The site on this DoxX family protein, from a Chloroflexota bacterium, poses a problem of mixed chemistry. Its helices present a greasy surface bordered by arginines and polar amides, so a binder must bury hydrocarbon while finding partners for the polar groups nearby. All structures and outcomes here are computed, and none has been tested experimentally.

Target: MRALARLAIAAVWLYQGGWCKLVAPNERHLQVVADVPGVGPAHARKVLAMVGTVEVGLAAWVLSGRAPRTAAAAQTALLGAMNGGGLLFSHGTIPEPANMLTQNLALVALIWSTARR

Starting binder, a 64-residue minibinder with two helices: HSEHEKDEEQNVINVPTVSVALGLLAEVERLEAEGGDEEVIEALEDEAQEILIIQILANLKYFQ

Co-folded model of the target and the binder:
Amino acid sequence: MRALARLAIAAVWLYQGGWCKLVAPNERHLQVVADVPGVGPAHARKVLAMVGTVEVGLAAWVLSGRAPRTAAAAQTALLGAMNGGGLLFSHGTIPEPANMLTQNLALVALIWSTARR
Amino acid sequence: HSEHEKDEEQNVINVPTVSVALGLLAEVERLEAEGGDEEVIEALEDEAQEILIIQILANLKYFQ
């Protein structure tokens, strides 16, 4: 089951970073990033693309199997930053924050379950 | 409104499902600390991972 879990985690990062942020950025993600202090609308697309690139990189890192606890920490930190930043600075653009938090909890639990060994 | 009810019901449904998986992982931790049966530990971990994979892939739209 652990190999399928890693594939699922990588697929999430590839979809979120590759599709949702790099290939077909959506307005909600752009607005969340634009609302972060220091970014604003002028830099939002660039910053979103940087985040998407990091997420694709995390997908590759997860699939490599190298340093699994470090990869888990990096993924958890990114999830915390994105969800925390969104809720703190742009909570009005997040349509279902309880569902978002529940999904992030599920992903964090899966990530760390694969990093135990 | 029916869309509101759908969204609230989805959220409620997701929470119990994730809670079951977390409970299984907590049991895995407990059994590992006690030196429990490795086959039982692996079975519980596999079940928790299966639940989480299904939940995560079925609800991708809620990720940032």

Each round mutates the running best, initially this starting binder.

## Round 1: positions 28, 41 and 52

With V to E at position 28, I to E at 41 and L to W at 52 in place, the binder appears to underperform the running best badly. No reliable pose emerges. Binder L52 had rested against target A106, A109 and L110, where an indole may be too bulky, although the new charges could also be responsible.

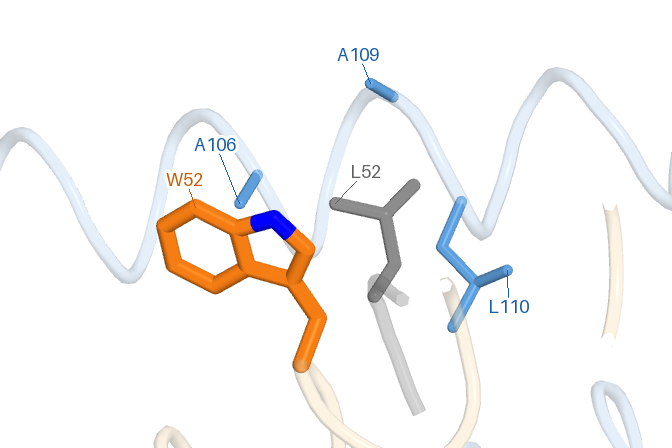
L to W at 52 beside target A106, A109 and L110, with the old side chain gray, the new one orange and target residues blue. Dashes in these pictures mark polar contacts in a single prediction; some don't hold up in repeat predictions, and the text doesn't count them.

## Round 2: position 53

The I to V change at position 53 seems to help, and is carried forward. In the second helix, valine keeps isoleucine's contacts with target A5, A8 and L110 and trades L4 for M1. Shedding a carbon may let the binder seat better: its D7 and N11 gain hydrogen bonds to target N99 and T102.

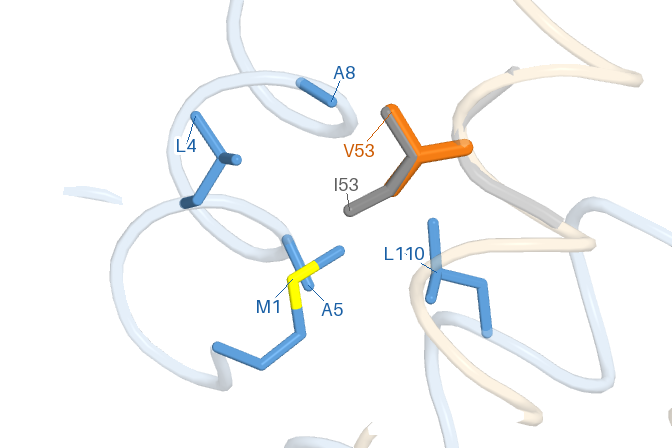
I to V at 53 among target M1, L4, A5, A8 and L110.

## Round 3: positions 7 and 45

In the variant with D to N at position 7 and E to Q at 45, the predicted hold on the target is weaker. Binder N7 escapes aspartate's like-charge encounter with target E96 but makes no lasting contact, and Q45 gives up a salt bridge to target R2. Either loss could matter.

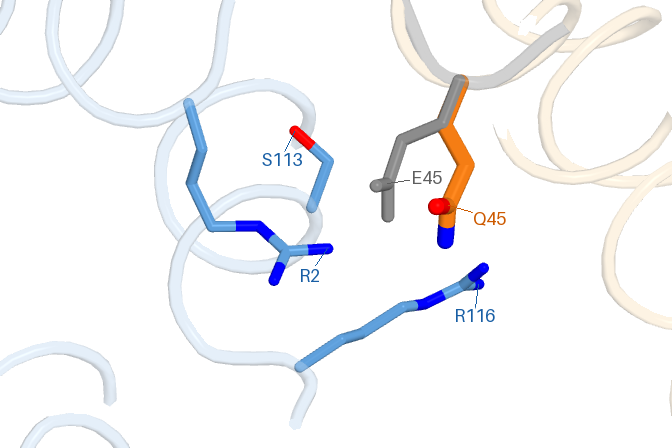
E to Q at 45 near target R2, S113 and R116.

## Round 4: position 45

With E to Q at position 45 alone, computed binding comes out far weaker than for the running best. Glutamine resembles glutamate in shape but only grazes target R2, S113 and R116. The missing charge is the likely cause, and probably explains the previous round too.

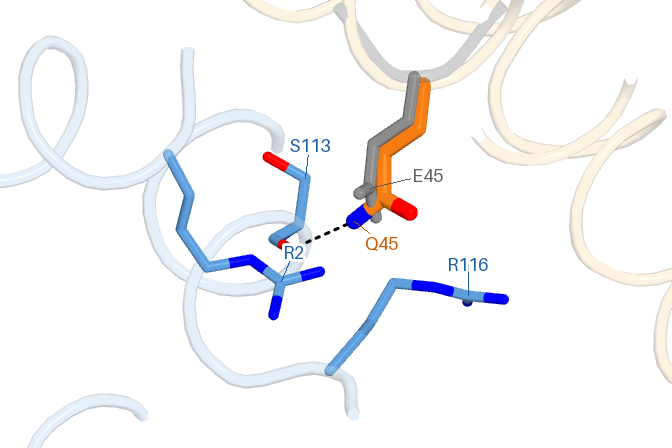
E to Q at 45 beside target R2, S113 and R116.

## Round 5: positions 46, 49 and 57

Under D to E at position 46, Q to E at 49 and L to W at 57, predicted binding is worse. Binder E46 still touches target M1, E49 gains a salt bridge to target R2, and W57 reaches target A8, A11 and V12. However, binder E50 and V53 lose packing against the target's first helix, perhaps outweighing those gains.

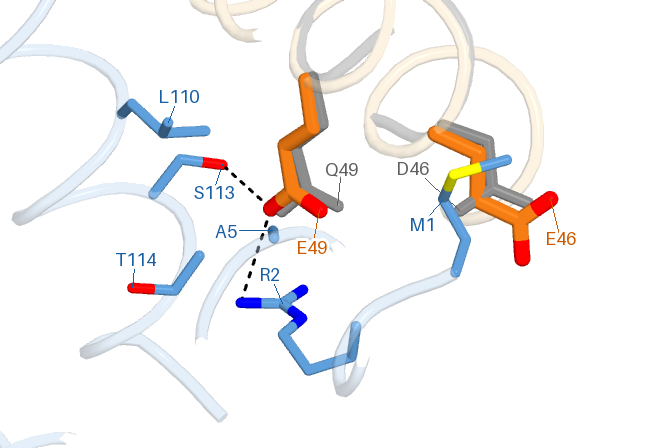
Q to E at 49 and D to E at 46 near target M1, R2, L110 and S113.

## Round 6: positions 49 and 60

With Q to N at position 49 and L to I at 60 in place, the binder appears to fall far below the running best. Binder N49 retains glutamine's partners, and I60 packs on target V12 and Y15. Binder Q64 loses a backbone hydrogen bond to target K21, but the contacts hardly explain so large a drop.

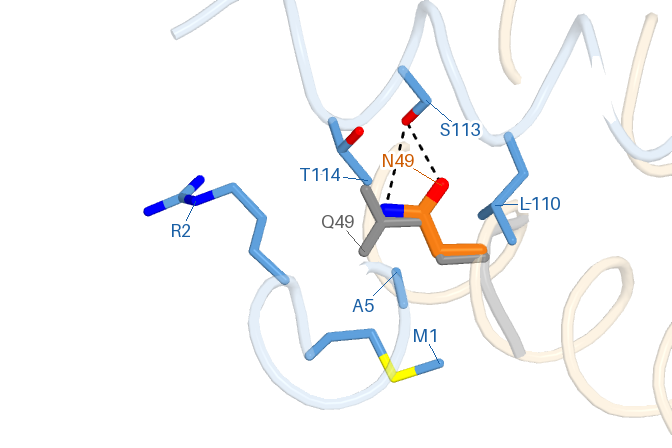
Q to N at 49 near target M1, L110 and S113.

## Round 7: position 57

The L to F change at position 57 seems to do nothing appreciable, and is not kept. Leucine only brushed target V12, whereas the ring covers A8, A11 and V12. Binder E50 and V53 again lose packing, so one contact may simply be replacing another.

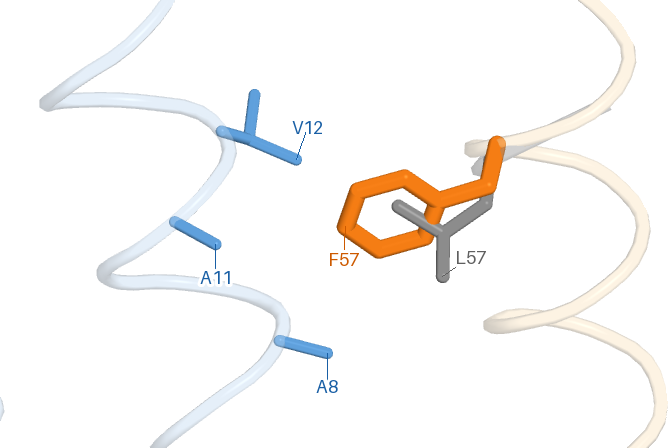
L to F at 57 against target A8, A11 and V12.

## Round 8: position 32

In the variant with E to D at position 32, the modelled hold on the target is weaker. The salt bridge to target R116 survives, but binder D7 loses its contacts with target E96 and N99. Reaching the arginine with a shorter side chain may shift the binder's first helix.

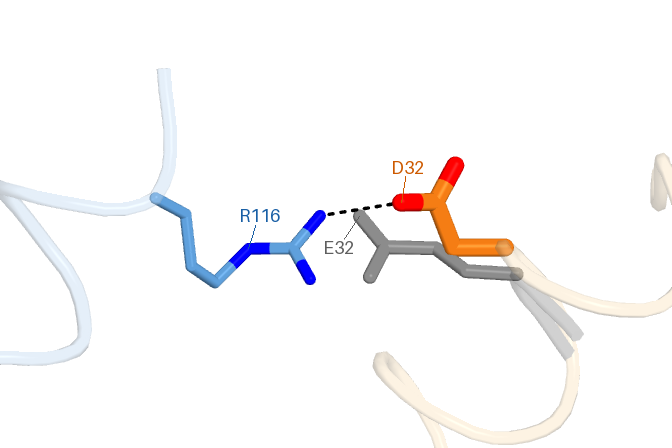
E to D at 32 beside target R116.

## Round 9: positions 7, 50 and 55

With D to N at position 7, E to L at 50 and Q to N at 55, predicted binding comes out stronger than for the running best, and all three are kept. This time binder N7 hydrogen-bonds to target E96, replacing a repulsion, and retains the backbone bond to N99. Binder L50 offers target M1 a nonpolar neighbor, while N55 preserves the hydrogen bond to target Q103. Their separate contributions are unknown.

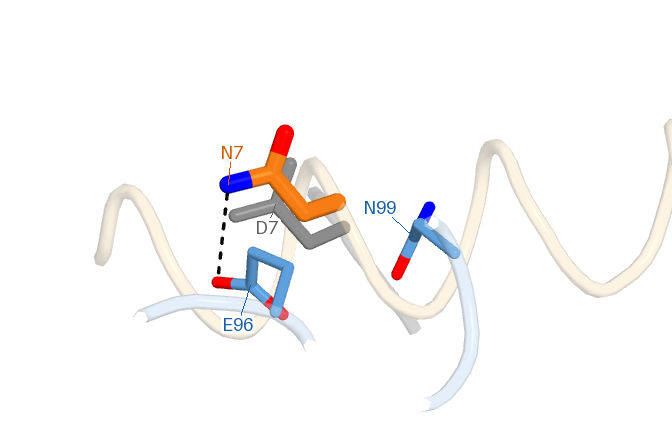
D to N at 7 beside target E96 and N99.

## Round 10: positions 22 and 49

Under L to I at position 22 and Q to L at 49, computed binding is better, and both carry forward. Binder I22 adds target A109 to its contact with L105. Binder L49 surrenders a hydrogen bond to target S113 and packs on M1, R2 and L110, a setting that plausibly suits hydrocarbon. Elsewhere, binder N11 and Y62 gain hydrogen bonds to the target's A98 backbone and N99, respectively.

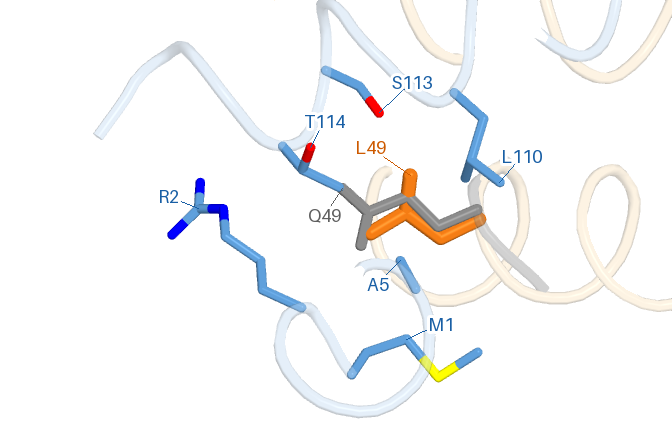
Q to L at 49 among target M1, R2, L110 and S113.

## Round 11: positions 11, 49 and 53

With N to L at position 11, L to Q at 49 and V to I at 53 in place, the binder appears to underperform the running best. The two reversions restore a hydrogen bond to target S113 and packing on target L4. Binder L11, however, cannot make asparagine's hydrogen bonds to target A98 and T102. Any of the three could contribute.

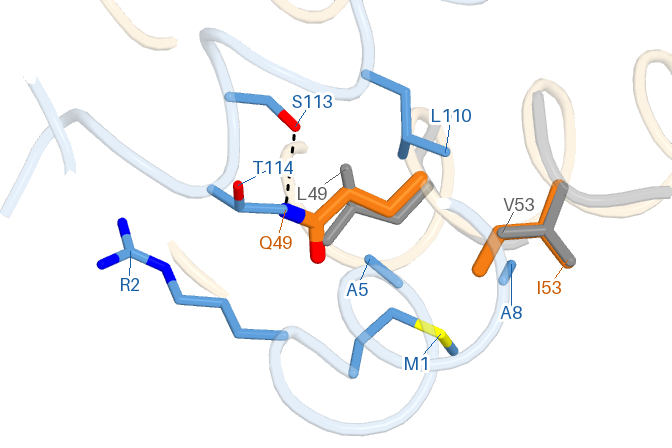
L to Q at 49 and V to I at 53 near target M1, A5, A8, L110 and S113.

## Round 12: positions 3, 61 and 63

Changing E to A at position 3, K to L at 61 and F to M at 63 seems to hurt greatly, leaving the binder's placement uncertain. Binder E3 and K61 were marginal contacts, while F63, in the terminal loop, lay against target Q16, Q103, N104 and L107. Losing that flat ring is the likeliest cause, though it is not isolated.

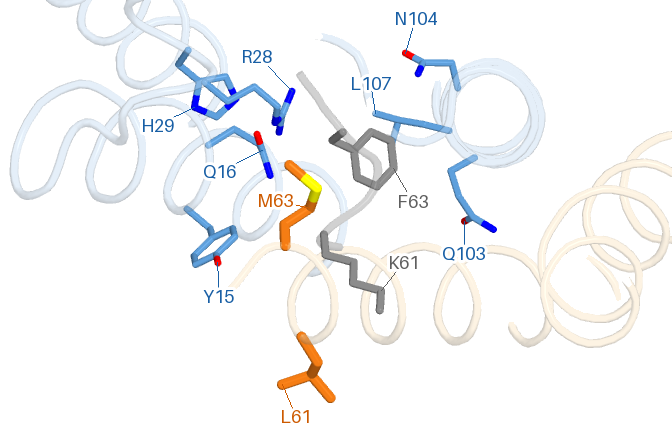
F to M at 63 and K to L at 61, overlaid on the earlier pose, near target Q16, R28, Q103, N104 and L107.

## Round 13: position 45

In the variant with E to V at position 45, the predicted hold is far weaker. Glutamate had formed salt bridges with both target R2 and R116, and valine merely skims R2. Polar and nonpolar neutral replacements both fare poorly, which points to a need for negative charge.

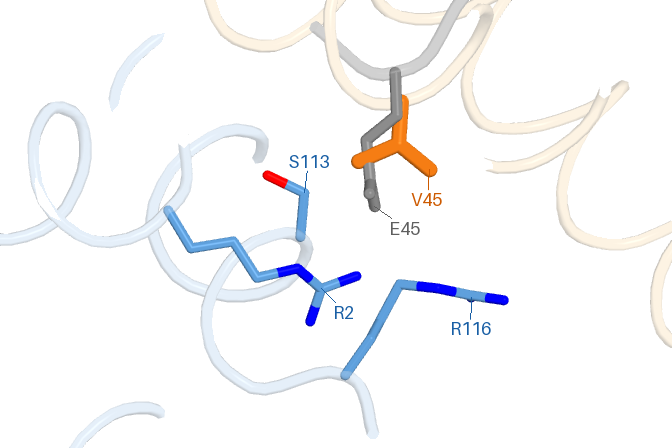
E to V at 45 near target R2, S113 and R116.

## Round 14: positions 22, 25 and 56

With I to A at position 22, L to N at 25 and I to F at 56, computed binding comes out far weaker, with no dependable pose. The first two remove hydrocarbon that met target L105, A109 and S113. The third may crowd the space that isoleucine filled against target A106, L107 and L110.

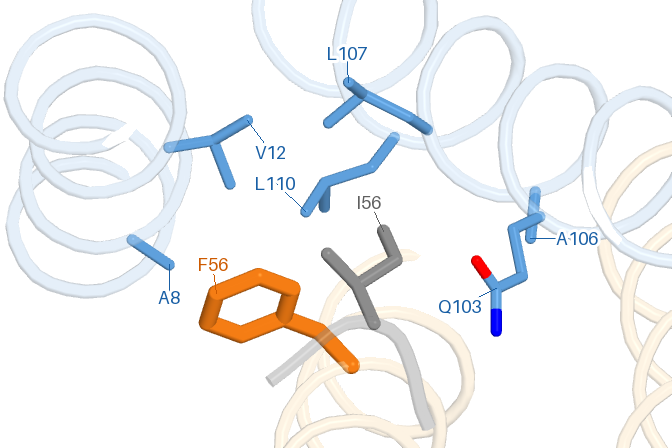
I to F at 56 beside target A106, L107 and L110.

## Round 15: positions 52 and 53

Under L to M at position 52 and V to I at 53, predicted binding is much worse, and the complex is poorly defined. Both original residues touched target L110. Earlier designs docked with isoleucine at 53, so suspicion falls on the longer, more flexible methionine or on the combination.

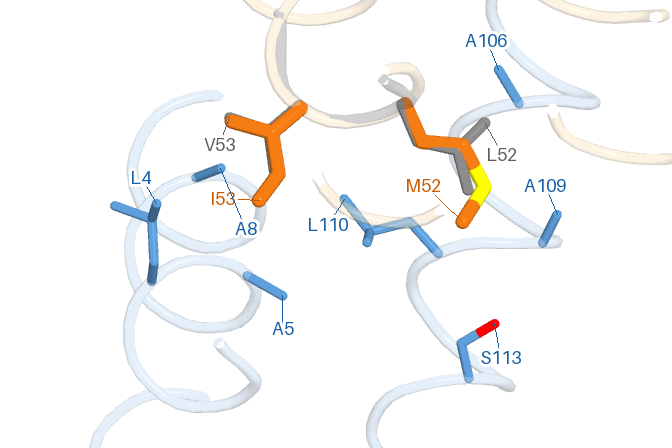
V to I at 53 and L to M at 52 near target A5, A8, A106, A109 and L110.

## Round 16: position 15

With V to P at position 15 in place, the binder appears to fall far short of the running best, and no trustworthy pose forms. Valine made only glancing contact with target T102. Proline lacks a backbone NH, so it probably distorts the binder's first helix.

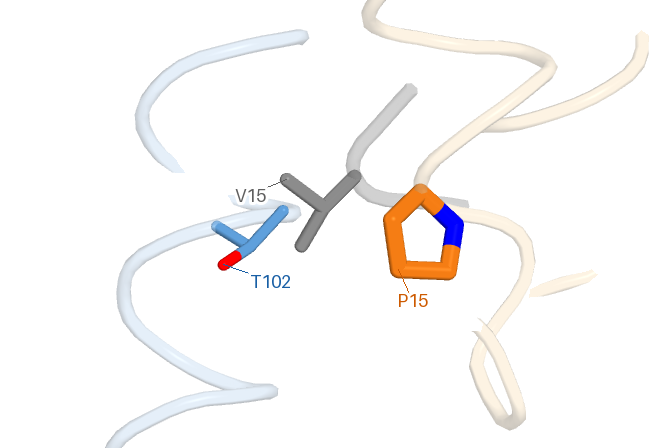
V to P at 15 beside target T102.

## What the predictions favor

The overall best is the round 10 design, combining the mutations of rounds 2, 9 and 10. It is predicted to bind far better than the start, with a confidently modelled interface.

Final binder: HSEHEKNEEQNVINVPTVSVAIGLLAEVERLEAEGGDEEVIEALEDEALLILVINILANLKYFQ

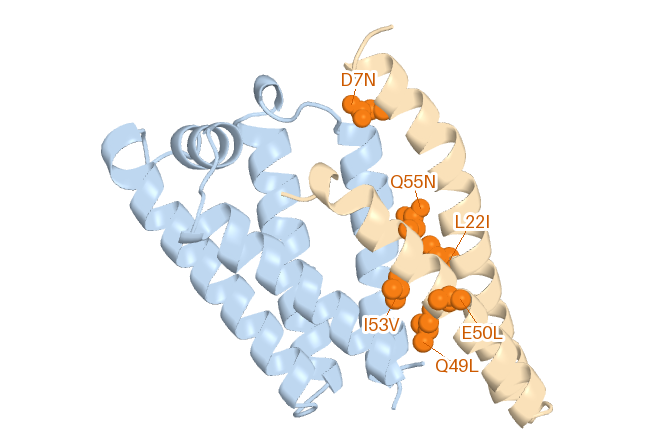
The final complex, with the target pale blue, the binder pale orange and side chains that differ from the start as orange spheres.

The predictions favor an aliphatic center: binder I22, L49, L52, V53 and I56 against the target's A5, A8 and L105 to L110 surface, with L50 beside target M1. At one edge, the clearest preference is for a negative charge at binder position 45, facing target R2 and R116, while binder E29 also pairs with R116. At the other, the favored design places binder asparagines 7, 11 and 55 against target E96, T102 and Q103, respectively, and binder F63 against target Q16, Q103, N104 and L107.

The single mutations argue against neutralizing position 45, shortening 32 or putting proline at 15. Less certainly, the grouped mutations warn against aromatics at 52 and 56, methionine at 52 or 63, and stripping hydrocarbon from 22 and 25. Extra bulk at 57 brings more contact but no predicted gain.